Mutating a minibinder against a Nudix hydrolase from Veronia

The chemical problem at this site is that much of it is polar. Lysines, aspartates, glutamines and histidines lie across loops and strands, with only a little hydrophobic surface among them. A binder has to strip water from these groups and offer something comparable in return.

The target is a Nudix hydrolase domain-containing protein from Veronia: MIDQTKLKERKLKVCPVVSREMNGETEVLAFCHPLAGKQLVKGTIEIAESPSDAAIRELYEESGVTVIGAPRFLCHWHAVHQNQEWYFYHCQTEKLVGSWQHFTNDDGGHHFAFFWHRLKQLPDSDWHPVFRDALAEIAKHF

The starting design is a 71-residue minibinder: SRQRINDLIAAVEYLQRLRAEGGFTKREQRRELAAFARSQGVRPEDVLFIVDLSDDNLDAKLYNLRVARAQ

In silico complex, binder last:
Amino acid sequence: MIDQTKLKERKLKVCPVVSREMNGETEVLAFCHPLAGKQLVKGTIEIAESPSDAAIRELYEESGVTVIGAPRFLCHWHAVHQNQEWYFYHCQTEKLVGSWQHFTNDDGGHHFAFFWHRLKQLPDSDWHPVFRDALAEIAKHF
Amino acid sequence: SRQRINDLIAAVEYLQRLRAEGGFTKREQRRELAAFARSQGVRPEDVLFIVDLSDDNLDAKLYNLRVARAQ
């Protein structure tokens, strides 16, 4: 059941997870925001939008990456940060290069610099704590 | 510089308080932030860009500034 109050308050977030296997290790897609540090792709689920559709939309808007087929639900997570509810989806994609930049109009227009984060690597202080906690939740499913 | 970091932290904290009150358009937020900057001896053009940040990225910016200040 989607919390209608939190939906209207823009507290329901989707996190589309793109993964790859590299040298026997799982890596997940991440990026550097030029003003806000290292992040995972994340966005607000809009009114009348399914979480699965939100995952597809946010991944494309922020990274330029297209999802193949339907996203696979991983988990729902209560993020203590600002009392948010996050819905994690694994998103199948074509093979992606190790890094690229993608322009987005978000936050007034910026280039997000995409990279791969190894799930077993402890995130450093360039990651806001909410994303460090999100990475720990993601790691439970790999 | 440390002074520049402190100026930005103050601007971000002020904007977060404005947003927490609610009822301000982005134009109104820019106006209020510009007035705040002037009152602190800071040029508005040095801080107004933060109005474009979402609430989540404004919080992330504040976190990064605080980490930078601690170094």

All structures and effects on binding here are computational calls from a structure prediction model, not measurements.

The binder meets the target with the end of its third helix, a loop, and its fourth helix. Binder Phe49 and Lys61 rest against target Leu35, binder residues 52 to 54 and Asn57 gather around target Asp107, and binder Asp56 pairs with target Lys13 and Lys42. Every mutation is made in the binder, on the best design so far, which I call the incumbent.

The thing to know about Ser54 to Asp is that it leaves predicted binding about where it was. This loop residue hydrogen bonds to target Asp107 through its backbone, so the bond survives the swap. The new carboxylate sits near the like charge of Asp107, apparently at little cost. The starting design remains the incumbent.

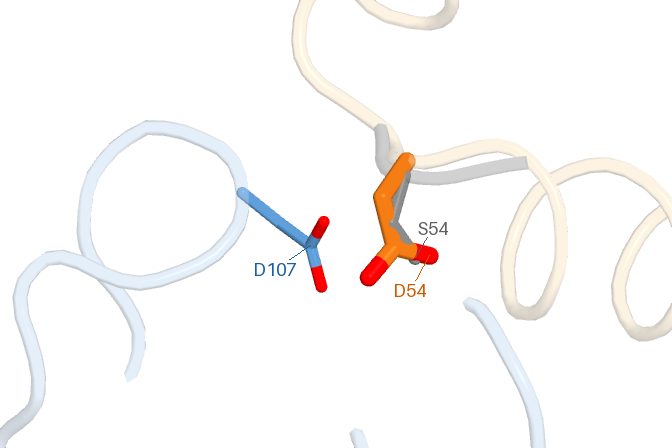
Ser54 to Asp beside target Asp107, with the old side chain in gray, the new one in orange and target residues in blue. These views use one predicted model apiece and draw its polar contacts as dashes; some don't hold up in repeat predictions, and the text doesn't count them.

Against the incumbent, Tyr63 to His is predicted to make a poorer binder. On the fourth helix, the tyrosine lies against target His128 and Pro129 and hydrogen bonds to Arg132 and the backbone of Ser125. The shorter histidine keeps all of this except the bond to Arg132, which may account for the drop in this background. Tyr63 stays.

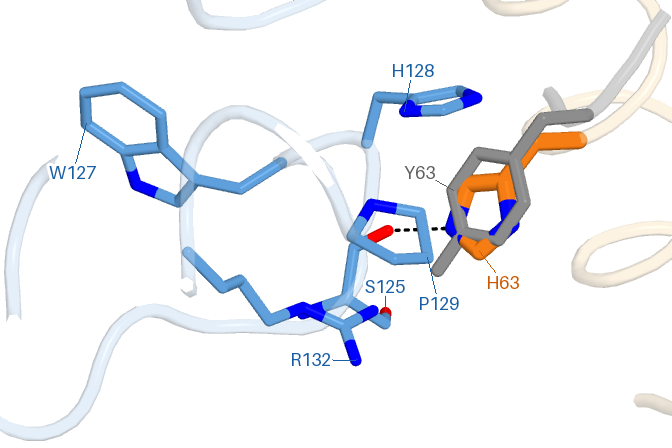
Tyr63 to His near target Ser125, His128, Pro129 and Arg132.

Per the model, Lys61 to Arg probably leaves recognition of the target intact. Both long side chains lean on target Leu35 from the fourth helix, and arginine adds a hydrogen bond to that residue's backbone. An extra bond need not be a net gain, perhaps because it only replaces one to water. Lys61 is kept.

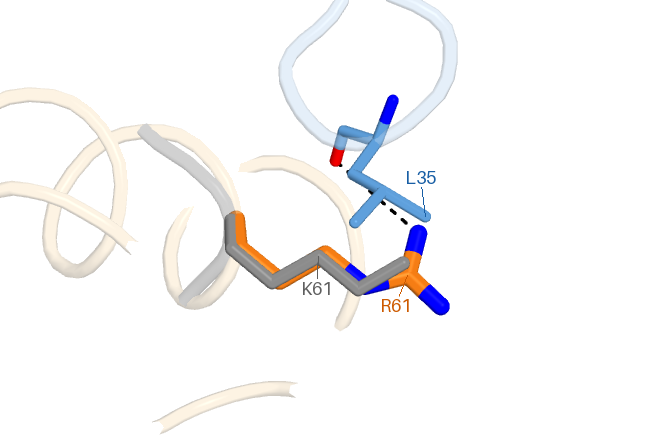
Lys61 to Arg next to target Leu35.

With Leu53 to Lys, the binder is predicted to grip the target far worse. The loop leucine sits against target Asp107, so a positive charge might look attractive, but the model cannot place this mutant with confidence. That leaves no new contacts to interpret, and the leucine stays.

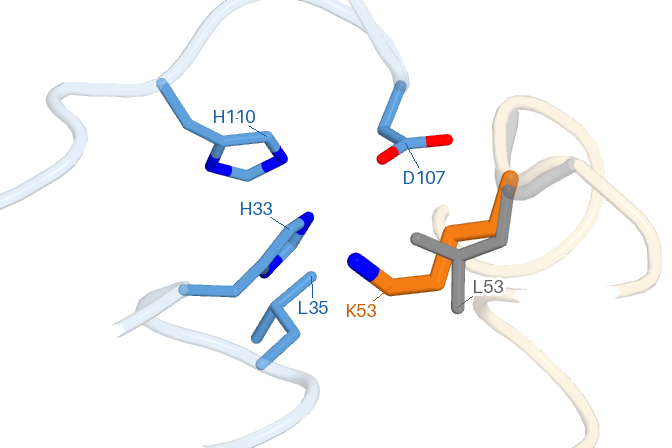
Leu53 to Lys, overlaid on the incumbent's pose, with target His33, Leu35, Asp107 and His110.

For Asn64 to Arg, the computed verdict is an improved binder. The asparagine, on the fourth helix, only hydrogen bonds to the backbone of target Ala36. Arginine lies along Leu35, Ala36 and Gly37, bonds to the Leu35 backbone, and forms a salt bridge with Asp126. Its length and branched, charged tip plausibly let it serve both stretches of the target at once. Although binder Tyr63 loses its bond to the target's Ser125 backbone, this mutant becomes the incumbent.

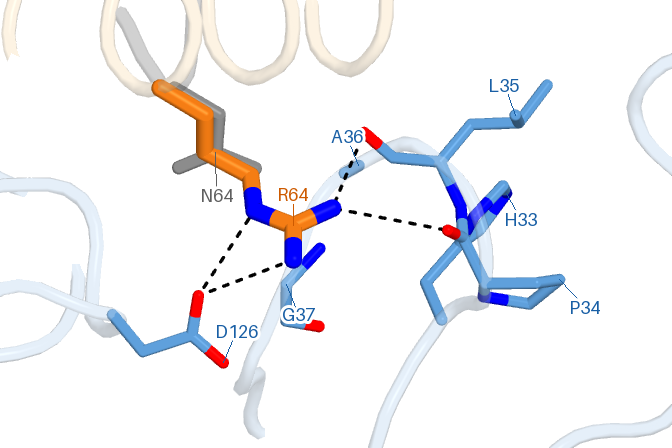
Asn64 to Arg among target Pro34, Leu35, Ala36, Gly37 and Asp126.

All told, the Tyr63 to Arg mutant is predicted to bind much more weakly. Arginine still touches target His128 and Pro129, but gives up the hydrogen bond to Arg132 and puts a flexible cation where a ring used to be, near that positive residue. Either change could hurt. Binder Asp56 also trades its salt bridge with target Lys13 for a hydrogen bond to His81. The mutation is dropped.

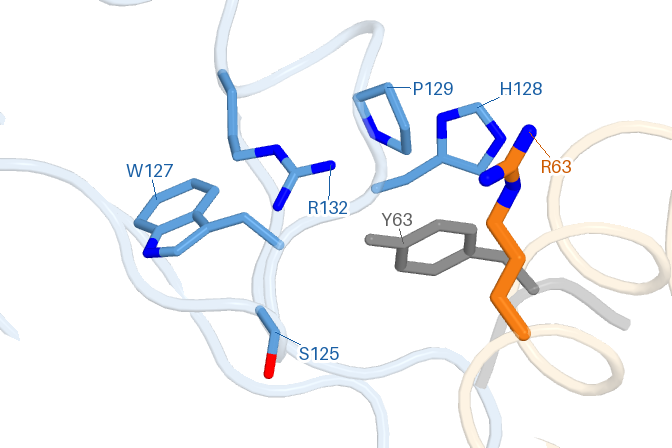
Tyr63 to Arg with target His128, Pro129 and Arg132.

What matters about Leu53 to Phe is that it sharply weakens the predicted interaction. The leucine's contact with target Asp107 gives way to a complex with no reliable placement. Phenylalanine is hydrophobic too, so charge alone cannot explain the trouble at this position, and size or shape may be involved. Leu53 is retained.

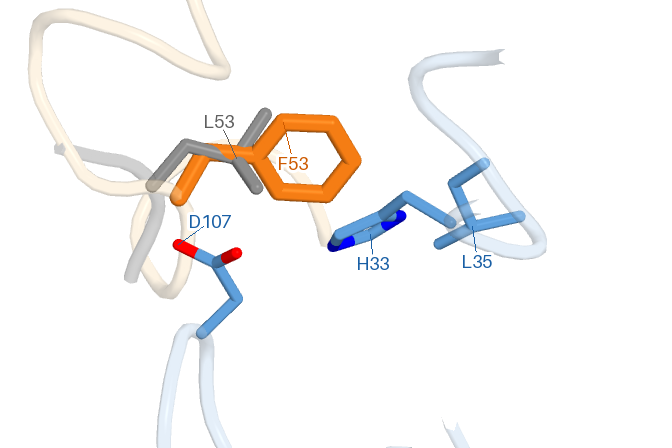
Leu53 to Phe near target His33, Leu35 and Asp107.

Next to the incumbent, Tyr63 to Glu is expected to be a far poorer binder. A carboxylate could in principle pair with target Arg132, but no trustworthy binding arrangement emerges. Since reversing the charge does no better than arginine, I suspect that what both lack is a flat ring to set against target His128 and Pro129. The incumbent holds.

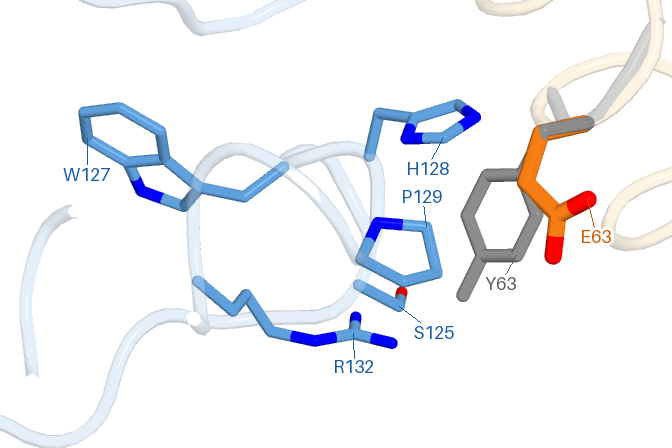
Tyr63 to Glu, overlaid on the incumbent's pose, with target His128, Pro129 and Arg132.

By the model's account, Leu53 to Arg probably impairs recognition severely. Again the model cannot settle on how the binder sits, despite the nearby negative charge of target Asp107. Lysine, phenylalanine and arginine all extend farther than leucine, so the loop may need a compact aliphatic residue, either to fit the target or to hold its own shape. Leucine remains.

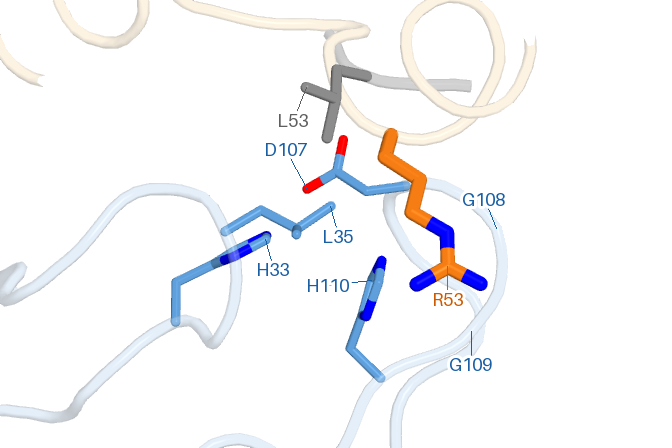
Leu53 to Arg, overlaid on the incumbent's pose, with target His33, Leu35, Asp107 and His110.

With Arg64 to Lys, the modelled grip gets worse. Lysine preserves the salt bridge to target Asp126 and still lies against Ala36 and Gly37, but it loses both the packing against Leu35 and the bond to its backbone. This suggests that charge is only part of what arginine supplies, since its broad guanidinium can donate hydrogen bonds over a wider span. Arg64 stays.

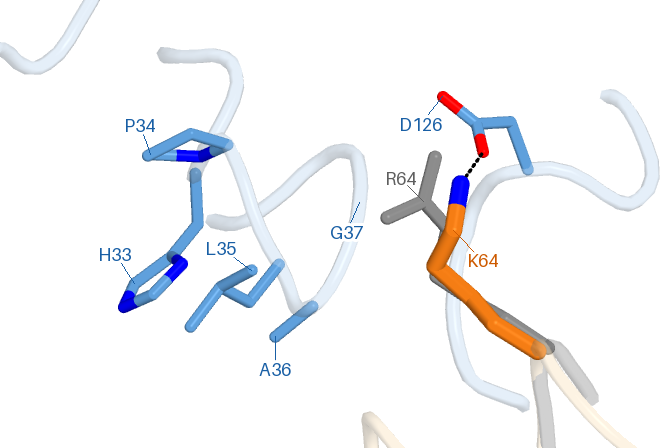
Arg64 to Lys with target Leu35, Ala36, Gly37 and Asp126.

The predicted verdict on Asp59 to Thr is an equivalent binder. From the fourth helix, the aspartate touches target His81 and hydrogen bonds to His128. Threonine gives up both and bonds to Gln82 instead. This could be an even trade, or the position may contribute little. The incumbent is unchanged.

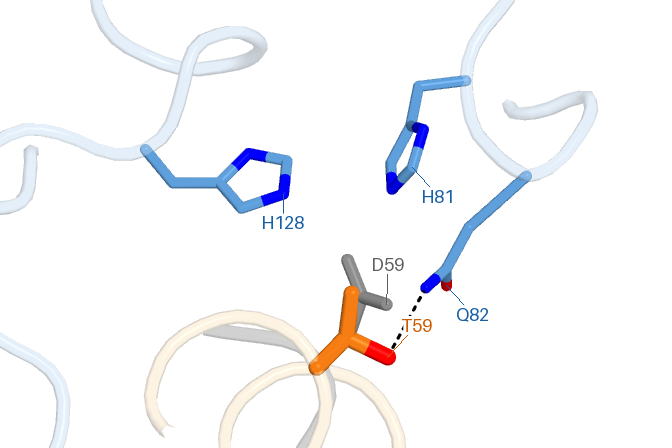
Asp59 to Thr near target His81, Gln82 and His128.

On balance, the Val67 to Lys mutant binds more weakly in the prediction. Valine, farther along the fourth helix, only grazes target Ser125. Lysine hydrogen bonds to both the side chain and backbone of that serine, and binder Tyr63 regains its own backbone bond there. However, binder Ala60 loses contact with target His128, and binder Arg64 stops resting on Leu35. The new bonds seem to come at the expense of fit elsewhere, and valine is kept.

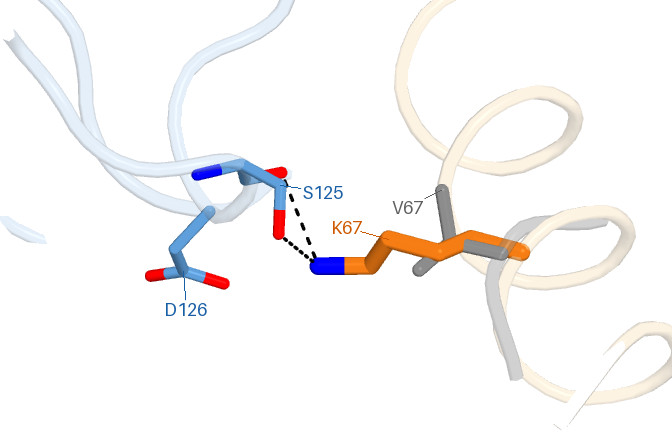
Val67 to Lys beside target Ser125 and Asp126.

The main point about Asn57 to Glu is that it greatly weakens the computed interaction. Near the start of the fourth helix, the asparagine nestles against target Ala36 and Asp107 and hydrogen bonds to Gln39 and Asp107. The mutant yields no dependable pose. Glutamate is longer, lacks the amide's hydrogen bond donor and would bring a negative charge up to Asp107, any of which could be responsible. Asn57 stays.

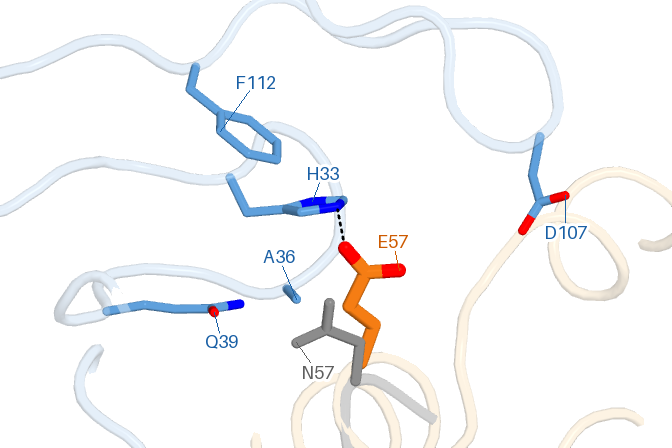
Asn57 to Glu among target His33, Ala36, Gln39, Asp107 and Phe112.

Compared with the incumbent, Asp59 to Gly is predicted to leave binding essentially unchanged. Without a side chain, the position merely brushes target His128, and binder Asp56 loses its salt bridge to target Lys13 as well. Taken with the threonine result, this suggests that the side chain at 59 carries little of the interface. With nothing gained, Asp59 is left in place.

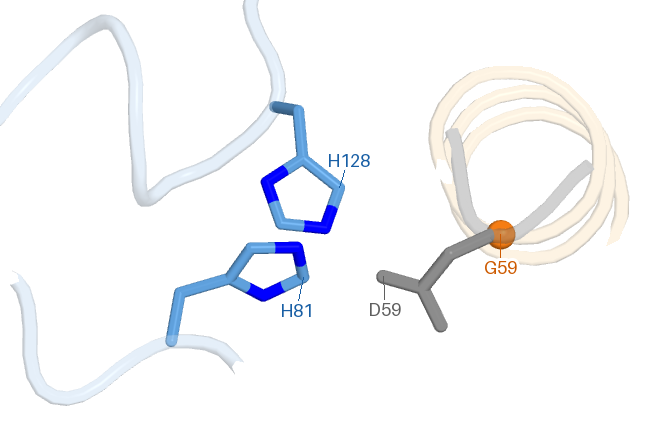
Asp59 to Gly near target His81 and His128.

According to the model, Arg64 to Ala probably impairs recognition. A methyl group makes no lasting contact with the target, so the interactions with Leu35, Ala36, Gly37 and Asp126 all disappear. Binder Asp52 also comes away from target Asp107, and binder Ala60 from His128, hinting that the arginine helps seat the wider interface. It is retained.

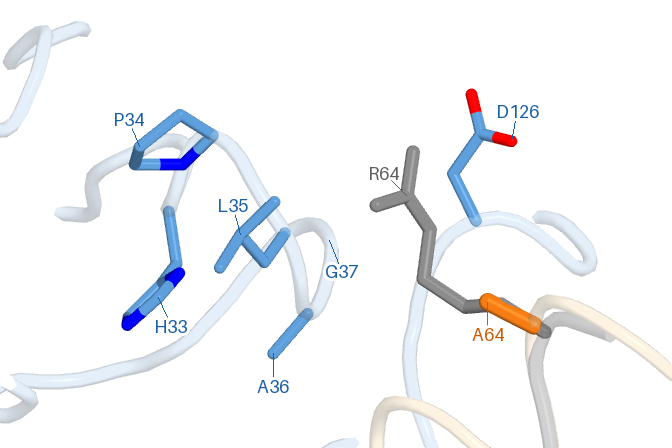
Arg64 to Ala with target Leu35, Ala36, Gly37 and Asp126.

With Tyr63 to His, now made alongside Arg64, the binder is predicted to grip the target better. Histidine keeps a ring against target His128 and Pro129 and again forgoes the bond to Arg132. This time, though, it restores a bond to the Ser125 backbone that the tyrosine had lost, and binder Val67 settles against Ser125 too. That may be why a mutation that hurt next to Asn64 helps here, and it shows that a result can depend on a neighboring residue. This mutant becomes the incumbent.

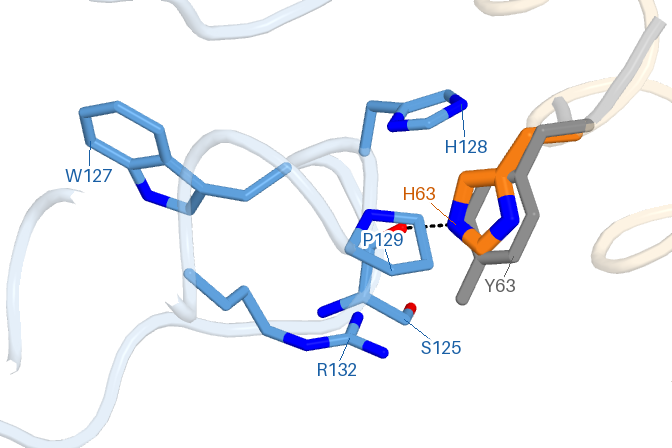
Tyr63 to His with target Ser125, Trp127, His128, Pro129 and Arg132.

For Val67 to Ile, the modelled verdict is an impaired binder. Valine now sits against target Ser125, whereas isoleucine, despite its extra carbon, makes only glancing contact. The contacts do not say much more, but both larger residues tried here fare worse, which suggests a preference for a small one. Val67 stays.

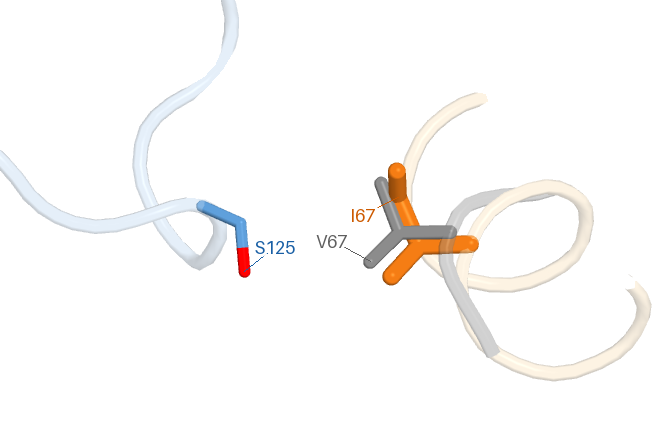
Val67 to Ile beside target Ser125.

Altogether, the Arg64 to Met mutant is expected to bind far more weakly. In the incumbent, arginine bonds to the backbones of target Pro34 and Leu35 and pairs with Asp126. Methionine reaches Ala36, Gly37 and Asp126, but offers neither hydrogen bond donors nor charge, and it loses the packing against Leu35. A new bond from binder Lys61 to the Leu35 backbone does not compensate. Length alone seems insufficient, although the contacts do not explain why the drop exceeds the one for alanine, which was tested in the Tyr63 background. Arg64 is kept.

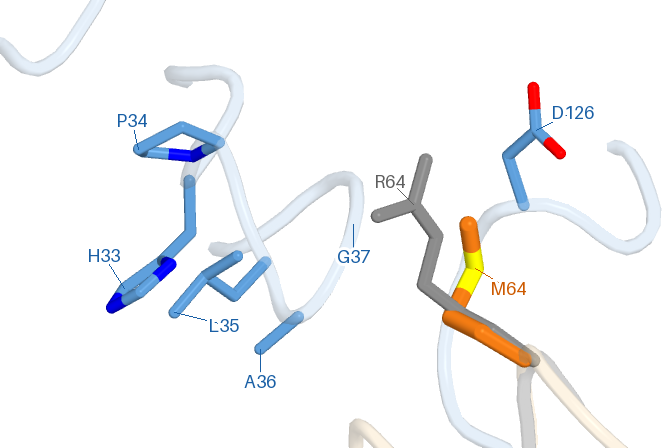
Arg64 to Met among target Pro34, Leu35, Ala36, Gly37 and Asp126.

The best design overall carries Asn64 to Arg and Tyr63 to His. It is predicted to bind far better than the starting design, with a confidently modelled interface.

Its sequence is: SRQRINDLIAAVEYLQRLRAEGGFTKREQRRELAAFARSQGVRPEDVLFIVDLSDDNLDAKLHRLRVARAQ

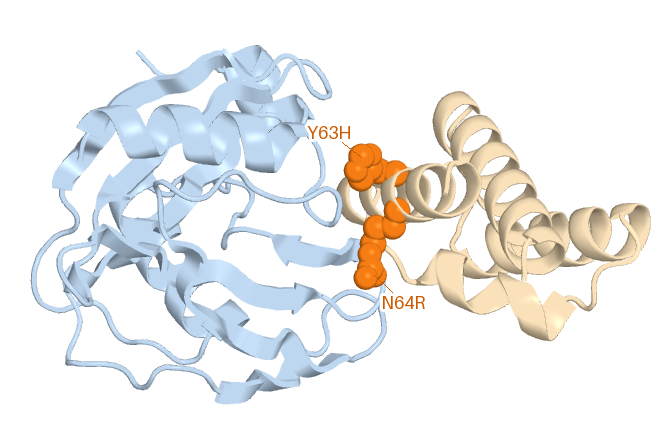
The final complex, with the target in pale blue, the binder in pale orange and the side chains that differ from the start as orange spheres.

For this target, the predictions favor arginine at binder position 64, where it can link the backbone of target Pro34 and Leu35 to Asp126 while lying along Ala36 and Gly37. At 63 they favor a ring against target His128 and Pro129, with histidine preferred once Arg64 is present. Near target Asp107 they favor the compact leucine at 53 and the neutral amide of Asn57, and beside target Ser125, a small valine at 67.

Binder positions 54, 59 and 61 tolerate the changes tried. Binder Phe49, Asp52, Asp56 and Ala60 also contact the target, but they are never mutated, so their importance is untested.

The predictions argue against longer or bulkier residues at 53 and 67, glutamate at 57, arginine or glutamate at 63, and giving up the guanidinium at 64. They also caution against adding a charge or hydrogen bond just because a partner is nearby, since here such additions seem to help only when the surrounding fit largely survives.